# Designing a nanobody against major sperm protein

The target was major sperm protein from Clostridium botulinum.

Target sequence: MFNYCCQYCAQYCKNFFGTVGGGTYIEIINKTHLPIYFIVQYTLDVRTFTKKTSVFGYGKSGKIQFSQGSKNVCFNVLDNSTTPPKLITNVTLPVTKRSCYNLMPTSGRPQLVEFSC

Starting nanobody: EVQLVESGGGVVQPGGSLRLSCAASGFTLSSYDMYWYRQAAGIERELIASIFDNGFTIYVKSVKGRFTISRDNSENTMYLQMNSLRAEDTGLYYCAKGPPWDDDDDEEYPTDPDYWGQGTLVTVSS

The predicted pose of the binder on its target:
Amino acid sequence: MFNYCCQYCAQYCKNFFGTVGGGTYIEIINKTHLPIYFIVQYTLDVRTFTKKTSVFGYGKSGKIQFSQGSKNVCFNVLDNSTTPPKLITNVTLPVTKRSCYNLMPTSGRPQLVEFSC
Amino acid sequence: EVQLVESGGGVVQPGGSLRLSCAASGFTLSSYDMYWYRQAAGIERELIASIFDNGFTIYVKSVKGRFTISRDNSENTMYLQMNSLRAEDTGLYYCAKGPPWDDDDDEEYPTDPDYWGQGTLVTVSS
């Protein structure tokens, strides 16, 4: 099983807005009975950074903050009921923004459903 | 003292294989997230593969399916198996150690790997 994250792309290097780099975040609320966590990888300037949450269960949430100026933001949501953990889903944000999700159970693989923070 | 020493680089033809090693000393390698980066001439280092302390791995798209990161805890050594090599894989390959993992979400700025090896050169040419 292969896991993906975004590769830095030099052609994204211009920030047209001139805003001071503020914070933003990804938050996931776990609506499944799986023990989960997630890993965010992102590029700020020319470097790639990695952050991850602790494991959280049903009805709890995890939240990772990063700079609004970040690019190539992607995250992997993991089912920690096995060792090594199993990948539930991988998401690349089309635009760096505050992003909130419910991880919903299905008859198959759990699915992320975005909602307005 | 934390040290990371890469080895195994060399010259290969397209389609060939190499196995890089990253020997760690001064810390237990399996207790930290570990990374492989590469740097082609004239550009910045790019992260290509990660292995987390719990064994989960992540690859960038350009190497997925061709490269495999692994570790041997008894030798305190991380590896990068590189198959189906291409000319664009040419560069210096660095291993890097992640900082101690912190449950605290108070992060004003991103954290970098805290230690780096010296790099090992991989040249893929016909």

Every structure and every effect on binding here came from a computer prediction, and none was measured.

## The CDR2 face

The first mutant changed the binder's Phe52 to Tyr and Asp105 to Lys, numbering sequentially along the chain. Phe52, in CDR2, had rested on target Ile39 and Thr50, while Asp105, in CDR3, had grazed target Lys63 and Gln65. The model said the pair weakened the interface, so the starting design remained the current lead. No reliable complex emerged, and neither replacement could be blamed alone.

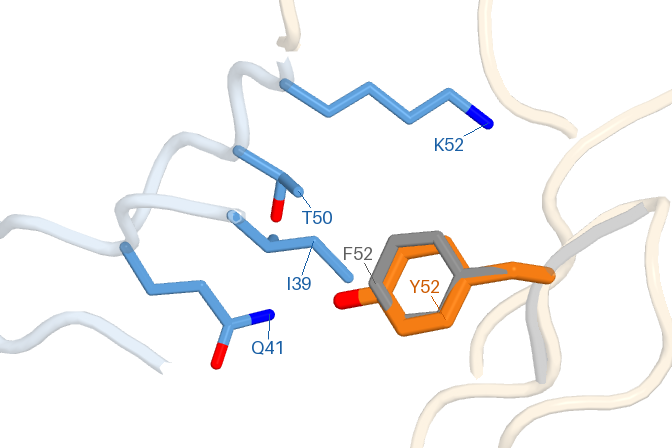
Phe52 to Tyr, overlaid on the earlier pose, with the old side chain gray, the new one orange, and target Ile39, Gln41, Thr50 and Lys52 blue. Only one of the repeated predictions is pictured each time, with dashes for its possible hydrogen bonds; a bond that most other predictions lack is treated as absent in the text.

Next came Phe52 to Met alone, exchanging the ring on target Ile39 and Thr50 for a flexible chain. This mutant was predicted to bind more loosely than the current lead. Its placement was uncertain, but the result suggested that hydrophobicity alone was not enough here.

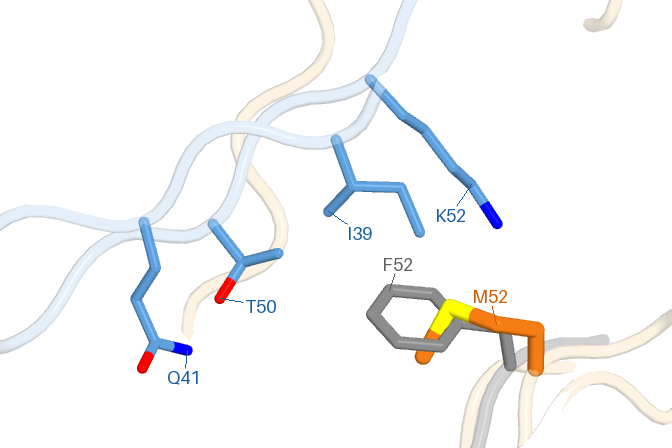
Phe52 to Met beside target Ile39, Gln41, Thr50 and Lys52.

## CDR3 along the target strand

In CDR3, Pro110 to Asn came with Thr111 to Val. The proline had leaned on target Leu44 and Phe49, and the threonine had just brushed Phe49. The prediction classed this mutant as strongly affinity-enhancing, and it became the current lead.

Val111 now lay against target Thr50 and Lys52 and hydrogen-bonded to Thr50, backbone to backbone, while Asn110 only skimmed Thr50 and Lys51. The binder's unchanged Tyr109 gained a backbone bond to target Lys52 and contact with Thr53 and Ser54. Perhaps losing a rigid proline and gaining a strand-favoring valine let the loop pair with the target strand, though their contributions were not separated.

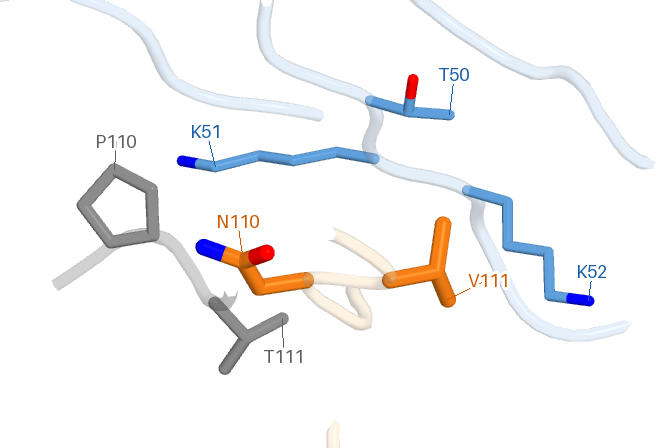
Pro110 to Asn and Thr111 to Val near target Thr50, Lys51 and Lys52, with the old binder overlaid on the new pose.

Tyr109 to Arg replaced the ring now lying across target Lys52, Thr53 and Ser54. According to the model, this greatly weakened the interface. The backbone bond survived, but contact with Thr53 and Ser54 vanished. That lost packing probably mattered, and the new positive charge beside Lys52 may have added repulsion.

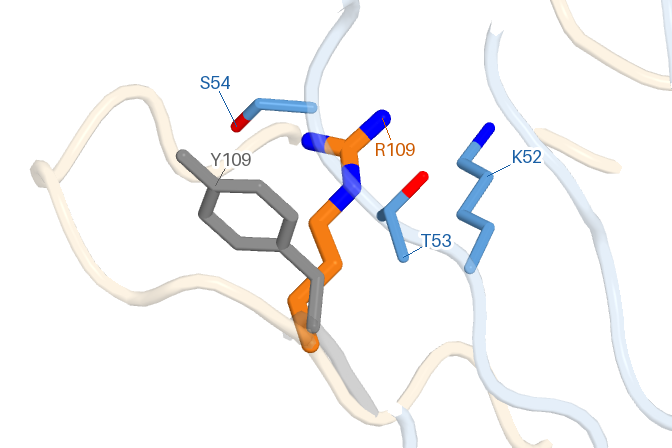
Tyr109 to Arg beside target Lys52, Thr53 and Ser54.

## The hydrophobic patch and its neighboring strands

Back in CDR2, Ile58 to Leu altered a residue touching target Ile39 and Gln41. Predicted binding was far looser than for the current lead. Leucine kept Ile39 but lost Gln41, and the binder's Ser50 lost its hydrogen bond to Gln41 too, although binder Glu108 gained packing against target Lys51. Moving a side-chain branch apparently disturbed the fit around Gln41.

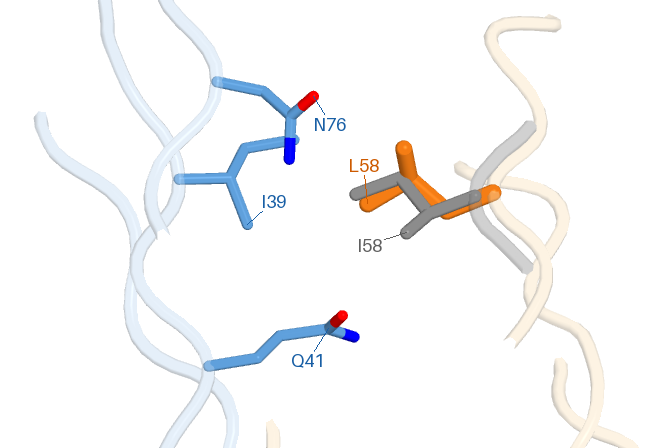
Ile58 to Leu beside target Ile39, Gln41 and Asn76.

Asp112 to Ile changed a CDR3 residue that had touched target Phe49 and hydrogen-bonded to the backbone of Thr50. The computed classification was strongly affinity-reducing. There was no dependable structure to inspect, but isoleucine's side chain cannot form hydrogen bonds, a plausible handicap beside exposed backbone.

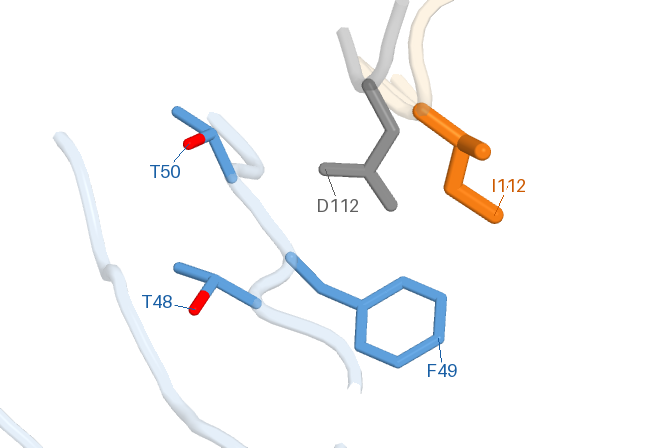
Asp112 to Ile beside target Thr48, Phe49 and Thr50.

Phe56 to Glu was paired with Glu108 to Val. Phe56 had covered the target's hydrophobic Ile39, Leu78, Pro85 and Leu87. Glu108 had formed a salt bridge with target Lys51, touched Ile64 and bonded to the backbone of Gln65. The model reported a much weaker interface and could not place the binder with confidence. Either putting charge on an oily patch or removing the salt bridge could have been responsible.

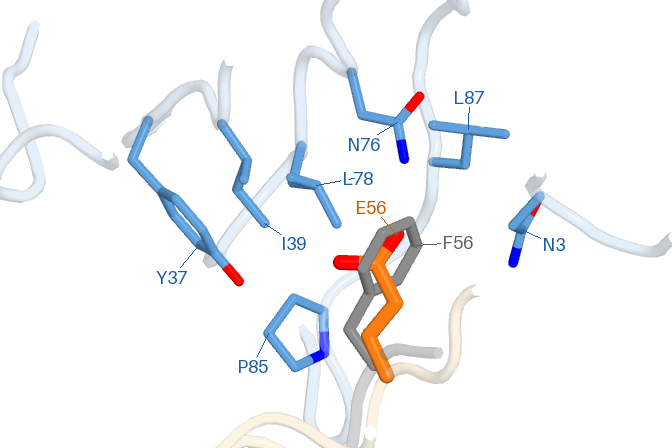
Phe56 to Glu among target Ile39, Leu78, Pro85 and Leu87.

Phe52 to Tyr then returned alongside Val111 to His. Phe52 had contacted target Ile39 and Thr50, and Val111 had paired with Thr50 while touching Lys52. This mutant was expected to bind far more loosely. Its geometry was unresolved; both new side chains were larger, so either might have crowded the area around Thr50.

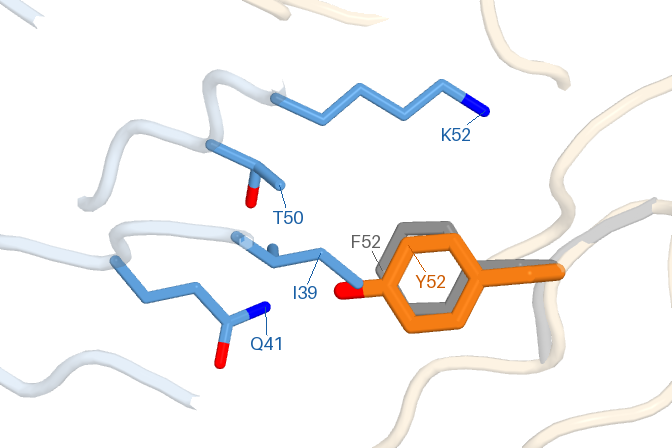
Phe52 to Tyr, overlaid on the earlier pose, near target Ile39, Gln41, Thr50 and Lys52.

Phe56 to Leu changed only the ring covering target Ile39, Leu78, Pro85 and Leu87. The prediction marked it as sharply affinity-reducing. No trustworthy pose resulted, but leucine was presumably too small, or the wrong shape, to cover that patch.

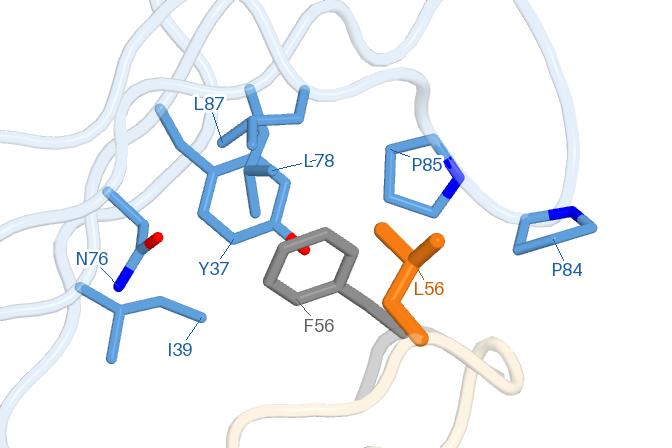
Phe56 to Leu, overlaid on the earlier pose, among target Ile39, Leu78, Pro85 and Leu87.

Another mutant combined Phe52 to Glu, at the contact with target Ile39 and Thr50, and Glu108 to Asp, at the contact with target Lys51, Ile64 and Gln65. The model judged the interface weaker. Asp108 kept the same partners, while Glu52 turned to a hydrogen bond with target Tyr37 and a salt bridge with Lys52. Meanwhile binder Leu47 lost target Thr48, and binder Ser50 and Ile58 lost Gln41. The new polar contacts seemingly did not repay those losses.

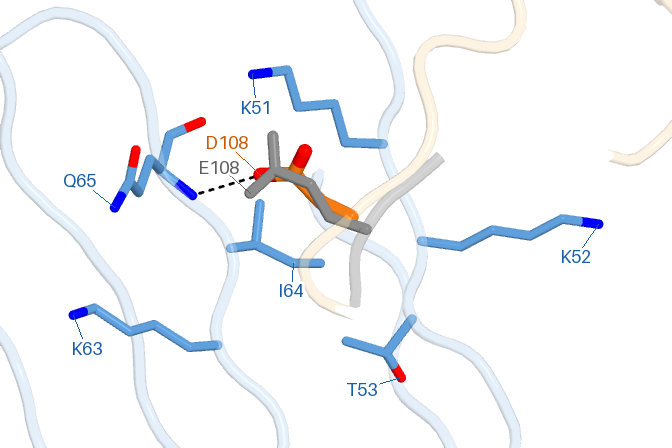
Glu108 to Asp near target Lys51, Ile64 and Gln65.

## The ends of the CDR3 strand

Asp112 to Thr revisited the residue beside target Phe49 and the Thr50 backbone. This mutant was predicted to bind far more tightly and became the current lead. Threonine preserved the old contacts and added a backbone-to-backbone bond with Thr50, while binder Glu108 and Asn110 settled against target Lys51. Its branched shape favors strands, as isoleucine's does, but its small size and hydroxyl probably suited this site better.

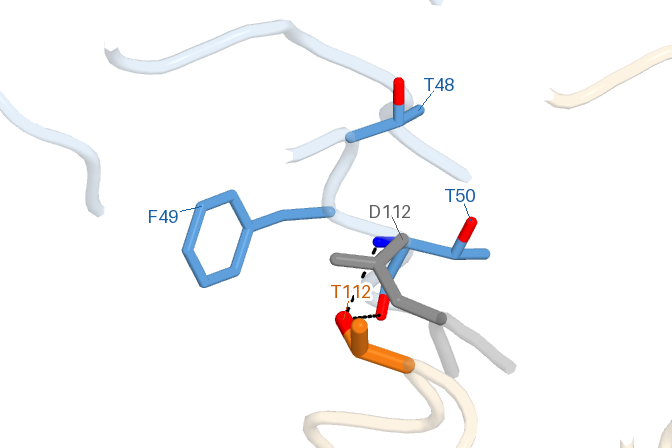
Asp112 to Thr beside target Thr48, Phe49 and Thr50.

Thr112 to Leu then replaced that threonine, which had touched target Phe49 and bonded to Thr50. It was computed to be strongly affinity-reducing. No convincing complex appeared, and as with isoleucine, a larger, purely hydrophobic side chain seemed unsuitable.

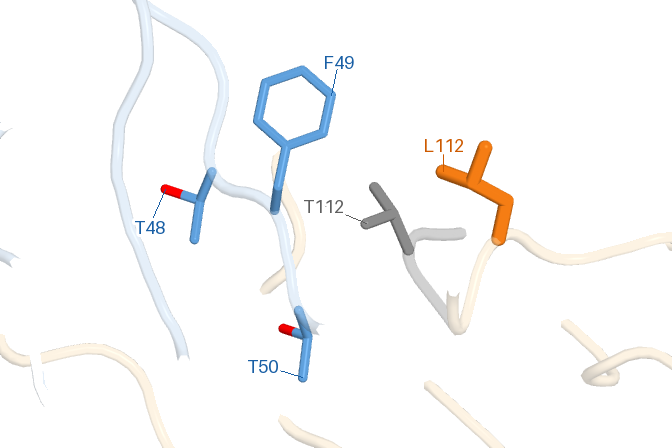
Thr112 to Leu beside target Thr48, Phe49 and Thr50.

Tyr109 to Asp put a negative charge where the ring had spanned target Lys52, Thr53 and Ser54. The model found the interface greatly weakened. Only the backbone bond to Lys52 remained at this position. Since both charges had fared badly here, the ring's broad packing was probably what counted.

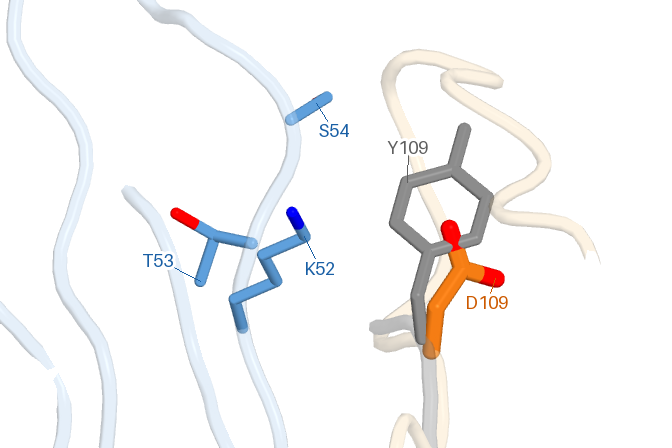
Tyr109 to Asp beside target Lys52, Thr53 and Ser54.

Thr112 to Asn brought a different polar group to the contact with target Phe49 and Thr50. Modelled binding was much looser than for the current lead. Asparagine still touched Phe49 and bonded to the backbone of Thr50, but, like aspartate, it lacked the backbone-to-backbone pairing. Polarity apparently needed threonine's shape as well.

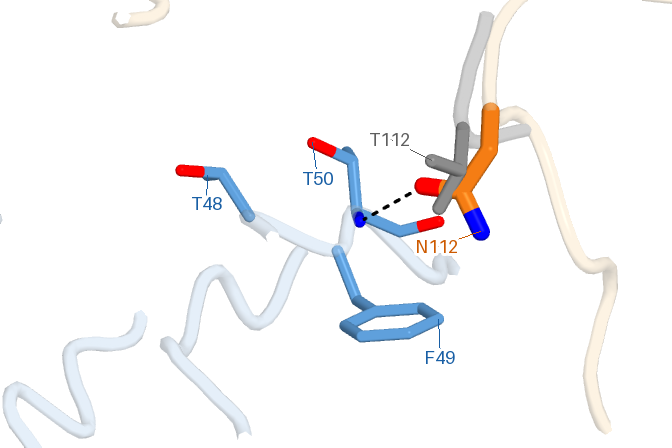
Thr112 to Asn beside target Thr48, Phe49 and Thr50.

## Around the CDR2 tip

Phe56 to Trp came with Asn110 to Trp. Phe56 had covered the hydrophobic patch and reached target Asn3, while Asn110 had rested against target Lys51. The predicted classification was heavily affinity-reducing. Extra bulk at either site was a possible cause, but there was no reliable pose to show it.

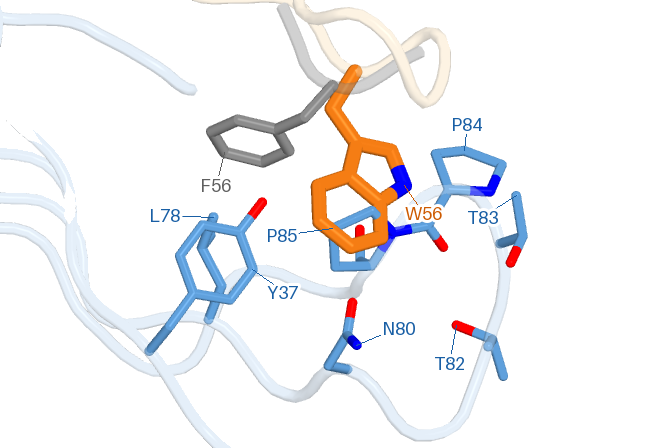
Phe56 to Trp, overlaid on the earlier pose, near target Tyr37, Leu78, Asn80 and Pro85.

Gly55 to Ile accompanied Thr57 to Tyr. The glycine had scarcely reached target Pro84, and Thr57 had made a backbone hydrogen bond to target Asn3. The model indicated a far weaker interface, with no clear docking arrangement. The turn may have needed glycine's flexibility, or the tyrosine may not have fitted.

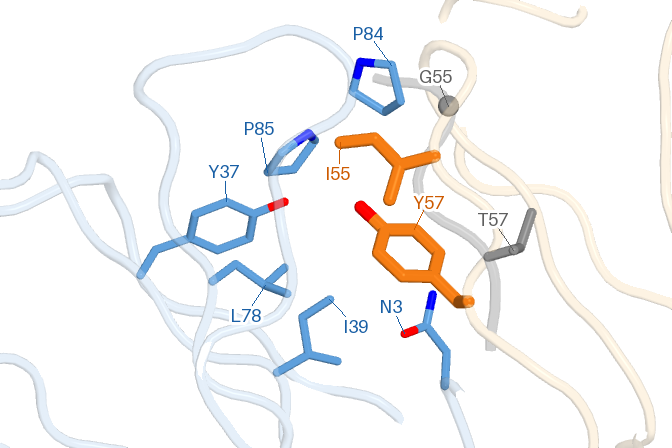
Gly55 to Ile and Thr57 to Tyr, overlaid on the earlier pose, near target Asn3, Pro84 and Pro85.

Asn54 to Asp changed a residue that had hydrogen-bonded to target Tyr37 and touched Pro85. The mutant was predicted to bind more tightly and became the current lead. Its contacts were unchanged, so they did not explain the gain, although a charged carboxylate might accept a stronger hydrogen bond from the tyrosine.

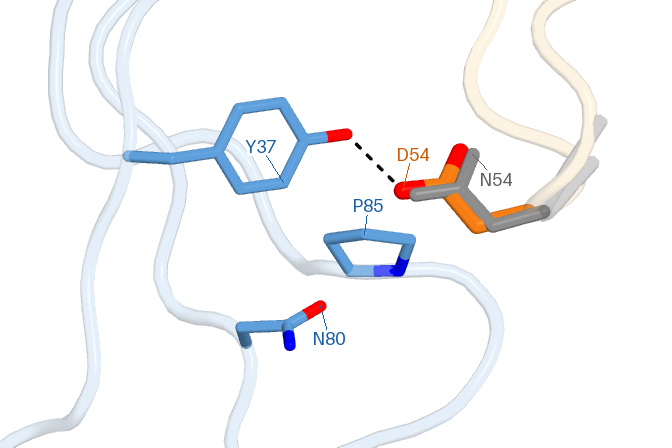
Asn54 to Asp beside target Tyr37, Asn80 and Pro85.

## The whole interface

The best design overall carried Asn54 to Asp, Pro110 to Asn, Thr111 to Val and Asp112 to Thr. Its interface was confidently modelled, and its predicted binding was far better than that of the starting nanobody.

Final sequence: EVQLVESGGGVVQPGGSLRLSCAASGFTLSSYDMYWYRQAAGIERELIASIFDDGFTIYVKSVKGRFTISRDNSENTMYLQMNSLRAEDTGLYYCAKGPPWDDDDDEEYNVTPDYWGQGTLVTVSS

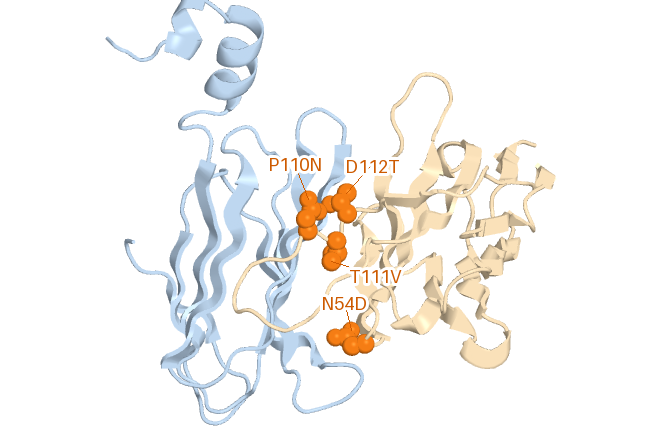
The final complex, with the target pale blue, the binder pale orange and the side chains that differ from the start as orange spheres.

So what did this target want? The predictions favored a CDR3 that paired its backbone with target Thr50 and Lys52, with a broad ring at binder position 109, a compact valine at 111 and a small, branched, polar threonine at 112. An acid at 108 met target Lys51, while binder Asp33 and Asp53 met Lys52.

In CDR2, they favored phenylalanines at 52 and 56 over the hydrophobic surface around target Ile39, isoleucine at 58 beside target Gln41, and aspartate at 54 facing target Tyr37. They argued against trading those rings for aliphatic chains, shifting the branch at 58, putting charge at 109 or placing large hydrophobic groups at 112. Added bulk at 55 to 57, 110 or 111 also looked risky, though it was seen only in paired replacements.